# Fitting an antibody Fv to archaeal translation initiation factor 2 subunit beta

The surface that the antibody covered on archaeal translation initiation factor 2 subunit beta comprised a segment near the amino terminus, the end of a helix, and the cysteine-bearing loops beyond it. All structures and binding changes described here were computed predictions, not measurements.

Target sequence: MEGYEQLLEKAMEELPEQGSSGERFTLEKIKGHLEGNKTILINLRKIAKDIGRDENHLLKYLLRELATPGKYDGERAILGTKVAATLINKKIKKYVSEFVYCSECGKPDTKLLIEKEVTYLRCSACGIKKPVKNI

Starting Fv: VH: QVQLVQSGAEVKKPGSSVKVSCKASGYKSTFQFFHWVRQAPGQGLEWMGIIIILFGDTYYNQRFKGRVTITADESTSTAYMELSSLRSEDTAVYYCARDNYDKDALAYWGQGTLVTVSS VL: DIVMTQTPLSLSVTPGQPASISCRSSQSPVHSSGNRNRHWYLQKPGQSPQLLIYKISNRASGVPDRFSGSGSGTDFTLKISRVEAEDVGVYYCMQNHFKSTTFGQGTKLEIK

A model of the two together, with the target as the first chain:
């Protein structure tokens, strides 16, 4: 009897409020392993998809921040040096802060736009449009 | 049901530090702001600062001049506020409050933690 | 820093009569969404504050429709169409910018 009411109440609490997409934003930890002197990342494409960003833009950012060459190989990203997962996660969080998170309202409902060789962050939640660093 | 449960009342001496905890239960969200607000006896609400759980970024009311440190443990859904170099003027009820994503407002409040600073 | 100034600071009302509380911010918002980050809270005696009105005019869940909010620019108003005994407490306005948040001084509402 009370199980139905509790399930309904829980489901209503877990439903995003109308017009909100931020309740579905997730940032999982990087997953991977070492192969020799290289770092293999297995979920970087998924992370890019979950944060609504181009996978090549995210990879290019990481390669510059980690000072390492790298590329995608199928579903995996290969970094040309050994890099600790904790450092990679720190750089991914920095990427989200710089290129996903709106500096005005704090919401992740944003997109990157390129106009006349300038990259802009457009927030659909508050309407602000601000230039961000070109990668 | 979302609830914020704070640690119990504390009695402290001037010059010491206090650390108040605030545990969220009933619902986990990965993109949340935790605020700390205090209220001295007979006085209004005073905003102390905020933490953005995902990043660990903090912003503080300048009136506290670095005496406040706000931290969080994402794995336990717990926020902490530490106030150092306590003075008698720091006697207050300390509240945690959680920003609701769509309302941009403090929709959830803890029960408050009384901190008494006396000789 | 933005200062939020409430008027009056104290209000004594006969049950069934209307009440009005004003809040003024010291600065206009730079962005139009900043006006919408204006809220009202009620702190009943012995309780934690509770959200009453958010984004100027929206009632929080469970708030009776006798409470309403309005405003534009720097001026915001909370109205109670018919005050009841359960409405006693201290009312606070707030602006919520996630890097800088400010409360008004509070307005104590009492029943005559």

Binder residues are marked HC (heavy chain) or LC (light chain) and numbered sequentially along each chain. Initially, HC Phe55 lay against the target helix, HC Tyr101 hydrogen-bonded to target Lys107 and Asp109, and LC His31 rested on target Cys126. Each design was compared with the parent sequence, meaning the best design up to that point.

## 1. A swap in CDR-L1

Predicted binding with LC p.His31Lys worsened. The histidine had packed against target Cys126, and a flexible, charged lysine may have been a poor substitute for its compact ring. The variant could not be placed reliably on the target, so this remained an inference. The parent sequence was kept.

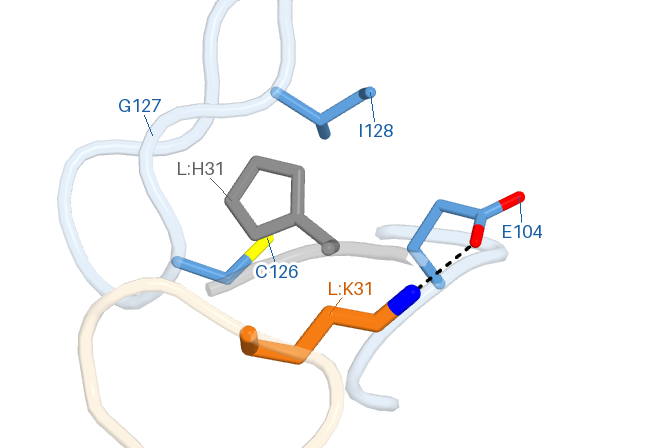
LC p.His31Lys is shown near target Glu104, Cys126 and Ile128, with the old side chain gray, the new one orange and target residues blue. Throughout, dashed lines are the polar contacts of just the one model drawn; the description keeps to bonds found in a majority of the models.

## 2. Swaps in CDR-H1 and CDR-H2

The HC p.Phe33Tyr/p.Phe55Met design was assessed next, and its predicted binding was far weaker than that of the parent sequence. HC Phe33 had contacted target Gly106, while HC Phe55 had covered target Val96, Ser97 and Tyr101. One swap added a hydroxyl and the other removed a ring. No dependable pose emerged, and neither could be blamed alone.

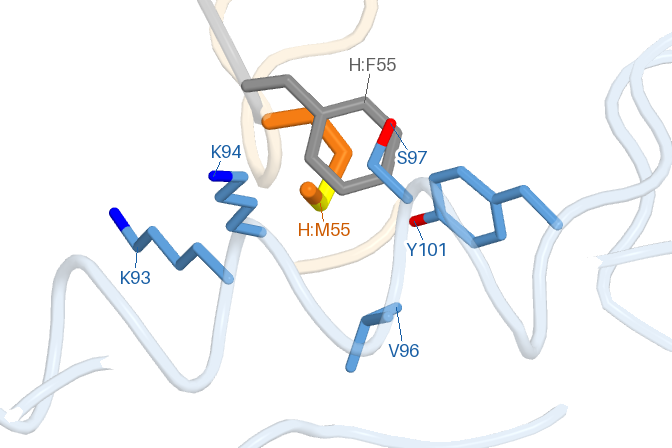
HC p.Phe55Met is shown beside target Lys93, Val96, Ser97 and Tyr101.

## 3. Swaps in CDR-H1 and CDR-L3

Carrying HC p.Thr30Ser/p.Phe33Leu and LC p.His97Leu, the binder improved in predicted binding. HC Thr30 had hydrogen-bonded to the backbone of target Phe25. In a shifted pose, the smaller serine bonded to the backbone of target Leu27 and packed against Thr26. HC Leu33 gave up the contact with target Gly106, and LC Leu97, like the histidine before it, only grazed target Glu104. This design alone could not apportion the credit, and all three swaps entered the parent sequence.

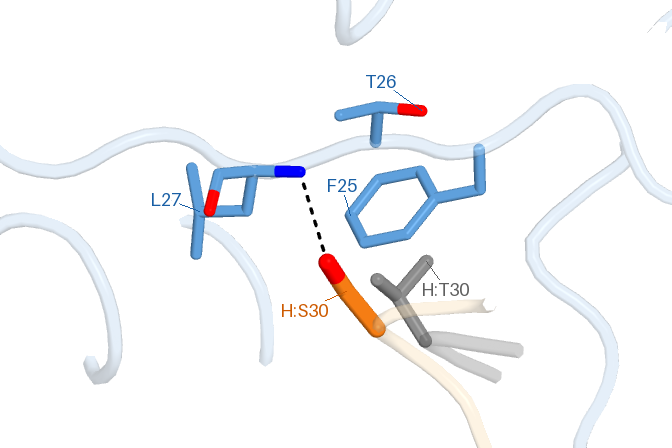
HC p.Thr30Ser is shown with target Phe25, Thr26 and Leu27, the old binder laid onto the new pose.

## 4. A swap in CDR-H3

The computed effect of HC p.Asp99Thr was about neutral for binding. Neither side chain made a steady contact with the target. The pose moved, and HC Ser29 and HC Tyr101 gained hydrogen bonds to target Glu23, but these brought no clear advantage. The swap was not retained.

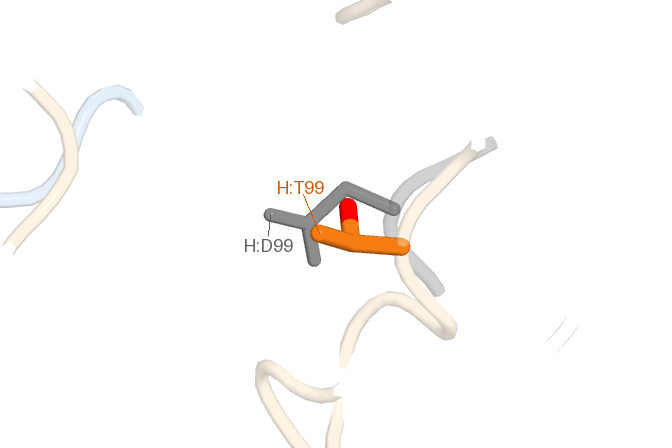
HC p.Asp99Thr is shown with no target residue near enough to be drawn.

## 5. A swap in CDR-H2

Modelled binding with HC p.Phe55Trp worsened sharply. Phenylalanine had fitted against target Val96, Ser97 and Tyr101, whereas the tryptophan variant had no trustworthy placement. The larger indole was probably too bulky for this site at the end of the helix, and it was discarded.

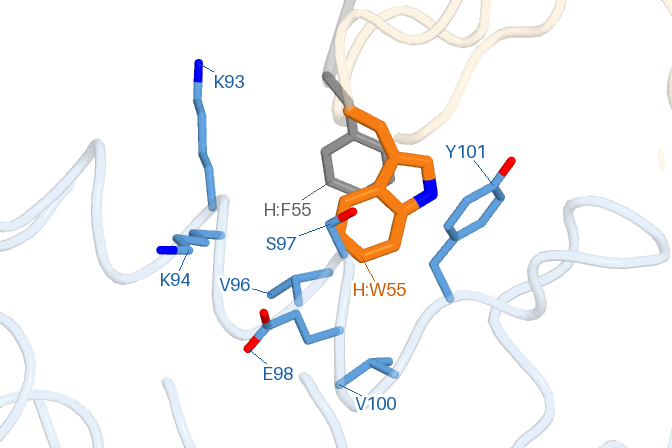
HC p.Phe55Trp is laid onto the earlier pose beside target Lys93, Val96, Ser97 and Tyr101.

## 6. A swap in CDR-H1

The reversion HC p.Ser30Thr was assessed on its own, and its predicted binding was weaker than that of the parent sequence. Threonine kept the bond to the target Leu27 backbone and added a main-chain bond to Phe25, but lost the packing against Thr26. The pose shifted, and even a new salt bridge from HC Arg98 to target Glu23 did not compensate. Serine stayed, its unbranched side chain apparently better suited to lying close against the target backbone.

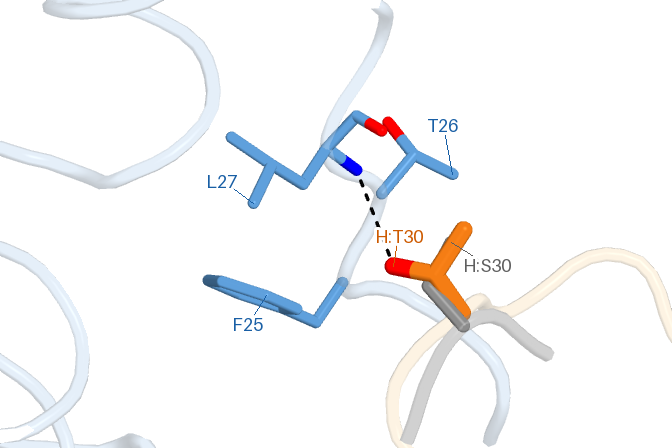
HC p.Ser30Thr is shown beside target Phe25, Thr26 and Leu27.

## 7. Swaps in CDR-H3, CDR-L2 and CDR-L3

Carrying HC p.Tyr101Phe and LC p.Ser61Thr/p.Leu97Phe, the binder was greatly impaired in predicted binding. HC Tyr101 had packed against target Gly22, Glu23 and Lys107 and hydrogen-bonded to Asp109. LC Ser61 had made no steady contact, and LC Leu97 had only brushed target Glu104. Loss of the tyrosine hydroxyl was therefore a plausible cause, although the accompanying swaps and an uncertain pose left it unproven. None was kept.

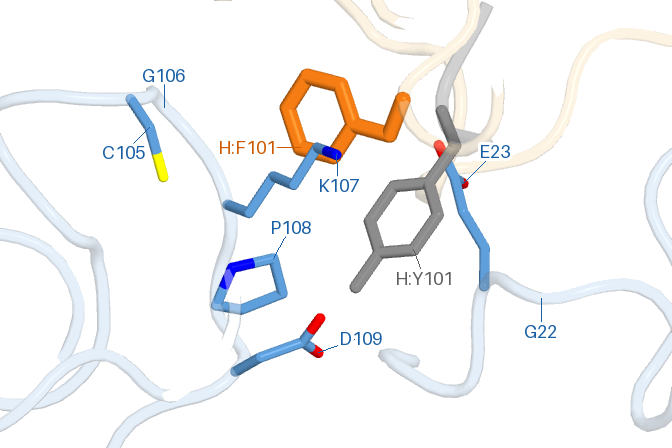
HC p.Tyr101Phe is laid onto the earlier pose near target Gly22, Glu23, Lys107 and Asp109.

## 8. Swaps in CDR-H3, CDR-L1 and CDR-L2

The predicted effect of HC p.Asp102Gln with LC p.His31Phe/p.Ser61Val was strongly unfavorable for binding. LC His31 had rested on target Cys126 and Ile128, HC Asp102 had skimmed target Ser21 and Gly22, and LC Ser61 had lacked a steady partner. No reliable complex was obtained. Together with design 1, the result suggested a preference for histidine at LC position 31 without isolating it. The parent sequence stood.

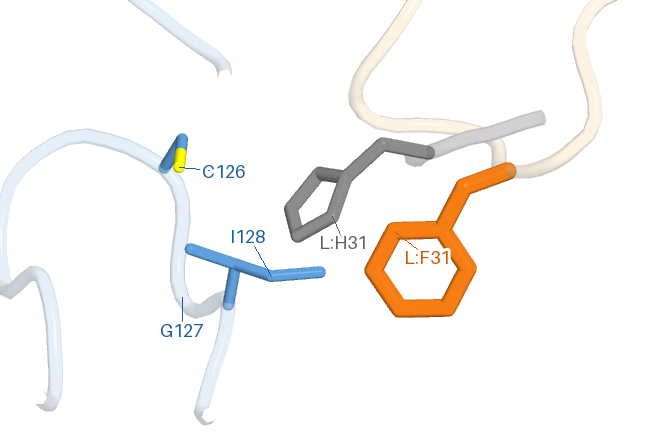
LC p.His31Phe is laid onto the earlier pose beside target Cys126, Gly127 and Ile128.

## 9. Swaps in CDR-H1 and CDR-L3

Expected binding with HC p.Tyr27Phe and LC p.Phe98Met fell steeply. HC Tyr27 had held no steady contact, but LC Phe98 had lain on target Cys105 and Gly106. A flat ring can cover the backbone exposed at a glycine, which methionine may have done less well. The variant's pose was too uncertain to confirm this, and both swaps were dropped.

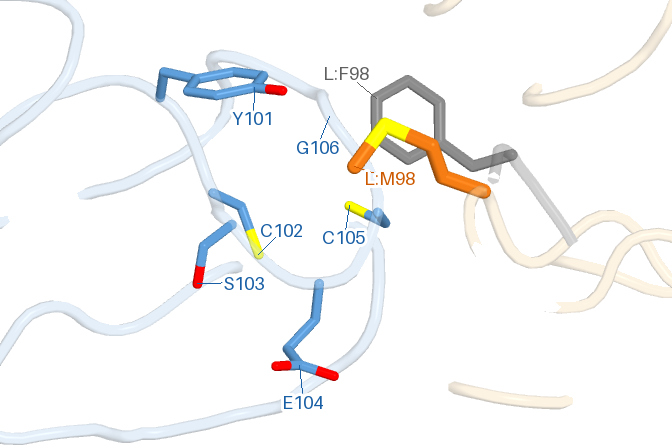
LC p.Phe98Met is shown against the target loop from Tyr101 to Gly106.

## 10. A swap in CDR-H2

When HC p.Phe55Leu was assessed, its predicted binding was stronger than that of the parent sequence. Leucine preserved the packing against target Val96, Ser97 and Tyr101 and also reached Lys93. As the pose adjusted, HC Ser30 moved its hydrogen bond from the backbone of target Leu27 to that of Phe25. HC Ser29 bonded to target Glu23 and HC Leu54 met target Phe25, although HC Phe31 left target Tyr101. A smaller hydrophobic side chain seemed to seat the loop better, and the swap was carried forward.

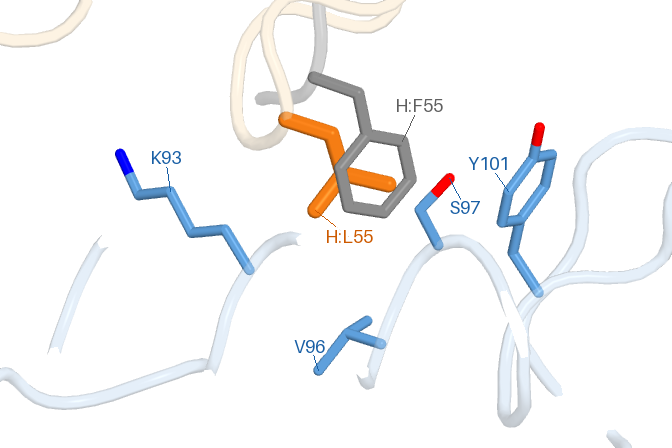
HC p.Phe55Leu is shown with target Lys93, Val96, Ser97 and Tyr101.

## 11. Swaps in CDR-H2 and CDR-H3

Carrying HC p.Asp57Ser/p.Tyr101Arg, the binder was predicted to bind far less well than the parent sequence. HC Ser57 lost the aspartate's hydrogen bond to target Ser97. HC Arg101 formed a salt bridge with target Asp109 and still touched Glu23, but no longer engaged Gly22 or Lys107. In the altered pose, HC Leu55 also lost target Val96. The new charge pair apparently could not offset these losses, and neither swap was adopted.

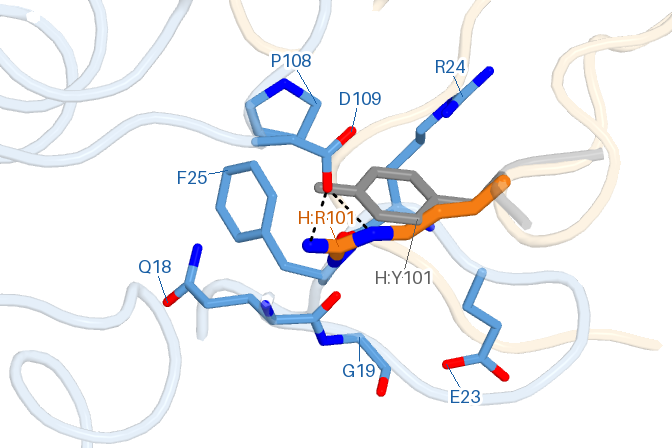
HC p.Tyr101Arg is shown near target Glu23, Pro108 and Asp109, the old binder laid onto the new pose.

## 12. Swaps in CDR-H1 and CDR-H2

The computed effect of HC p.Tyr27Lys/p.Ile52Asn was favorable for binding. The swapped residues' own contacts did not explain it: HC position 27 had no steady partner before or after, and HC Asn52 only grazed target Tyr101, where isoleucine had packed. The benefit may have been indirect, since HC Ser30 gained packing against target Phe25 and hydrogen bonds to target Gly22 and Tyr101. HC Ser29 meanwhile lost its bond to target Glu23, and LC Lys99 its packing against target Ser103. Both swaps joined the parent sequence.

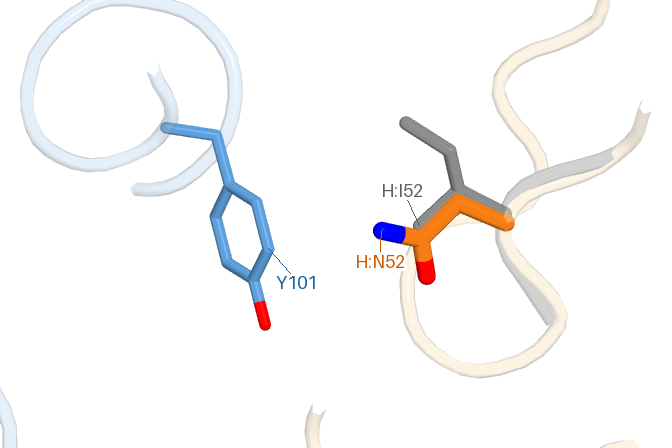
HC p.Ile52Asn is shown beside target Tyr101.

## 13. Swaps in CDR-H1 and CDR-L3

Predicted binding with HC p.Ser30Asp/p.Leu33Ser and LC p.Lys99Thr worsened greatly. HC Ser30 had bonded to the backbone of target Gly22, and LC Lys99 to that of target Ser103, while HC Leu33 had lacked a steady contact. A charged aspartate side chain cannot donate a hydrogen bond as serine does, and threonine lacks the reach of lysine. Without a credible pose the cause remained open, and the swaps were set aside.

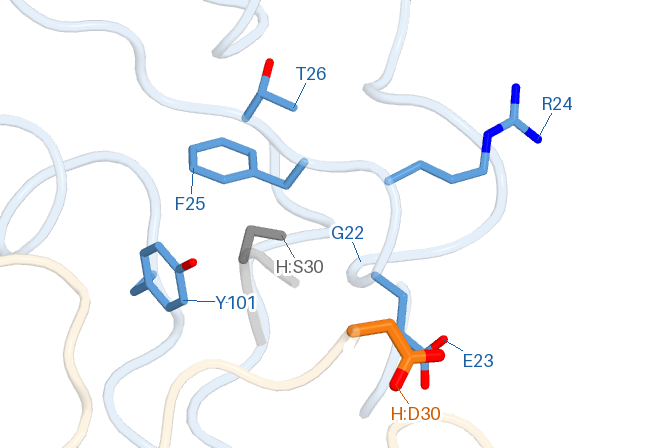
HC p.Ser30Asp is laid onto the earlier pose near target Gly22, Phe25 and Tyr101.

## 14. A swap in CDR-H2

The design assessed here was HC p.Leu55Tyr, and its modelled binding was far weaker than that of the parent sequence. Leucine had nestled among target Lys93, Val96, Ser97 and Tyr101, whereas the tyrosine variant could not be positioned with confidence. As with tryptophan, excess bulk was a likely reason, perhaps compounded by a hydroxyl needing a partner. Leucine remained.

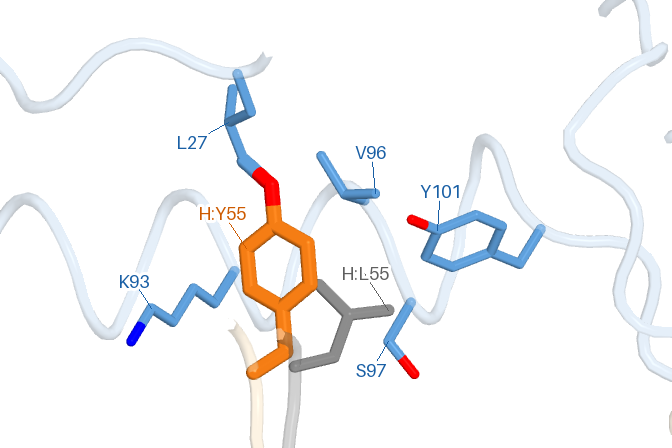
HC p.Leu55Tyr is shown with target Leu27, Lys93, Val96, Ser97 and Tyr101.

## 15. Swaps in CDR-H2, CDR-H3 and CDR-L1

Carrying HC p.Leu55Asp/p.Tyr101His and LC p.Ser33Gly, the binder was severely impaired in predicted binding. Aspartate put a charge where leucine had packed against the target helix, and histidine was perhaps too short to reproduce the tyrosine's bond to target Asp109. LC Ser33 had made only glancing contact with target Ala125 and Cys126. The pose was unresolved, the effects could not be separated, and no swap was kept.

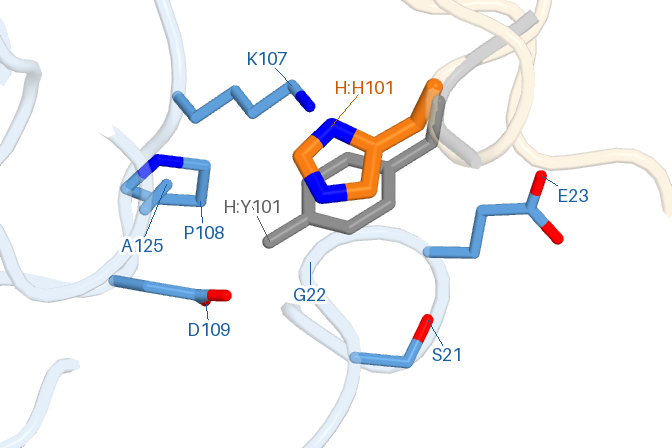
HC p.Tyr101His is laid onto the earlier pose near target Gly22, Glu23, Lys107 and Asp109.

## The resulting Fv and the target's preferences

Design 12 was the best overall, with a confidently modelled interface and far better predicted binding than the start. It carried HC p.Tyr27Lys/p.Thr30Ser/p.Phe33Leu/p.Ile52Asn/p.Phe55Leu and LC p.His97Leu.

Final Fv: VH: QVQLVQSGAEVKKPGSSVKVSCKASGKKSSFQLFHWVRQAPGQGLEWMGIINILLGDTYYNQRFKGRVTITADESTSTAYMELSSLRSEDTAVYYCARDNYDKDALAYWGQGTLVTVSS VL: DIVMTQTPLSLSVTPGQPASISCRSSQSPVHSSGNRNRHWYLQKPGQSPQLLIYKISNRASGVPDRFSGSGSGTDFTLKISRVEAEDVGVYYCMQNLFKSTTFGQGTKLEIK

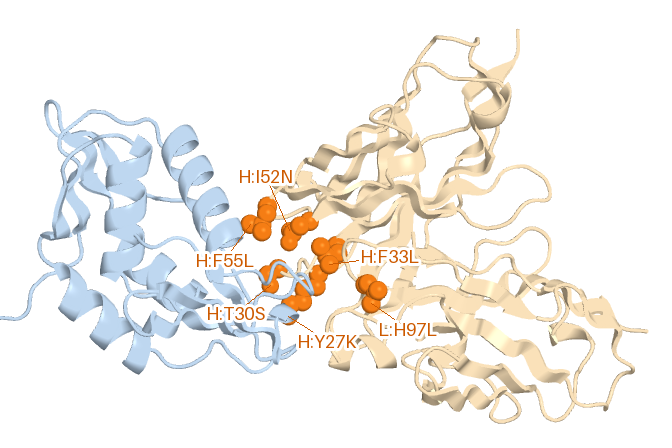
The final complex is shown with the target pale blue, the binder pale orange and side chains that differ from the start as orange spheres.

The predictions favored a small hydrogen-bonding serine at HC position 30, against the target backbone around Gly22 and Phe25, and a compact hydrophobic leucine at HC position 55, against the helix. They also preferred histidine to lysine at LC position 31, over target Cys126. Single swaps supported each of these choices.

Combined swaps pointed less firmly to keeping HC Tyr101, which offered both a ring for packing and a hydroxyl for target Asp109, and the aromatic LC Phe98, which covered target Ser103 to Gly106. Around these, HC Phe31 and HC Leu54 supplied further packing, while HC Asp57, HC Asp104 and LC Lys99 made polar links to target Ser97, Lys107 and Ser103, respectively.

The predictions disfavored tryptophan or tyrosine at HC position 55, threonine at HC position 30, and every design that replaced HC Tyr101. On this surface they appeared to favor side chains of fitting size over added bulk or an extra salt bridge.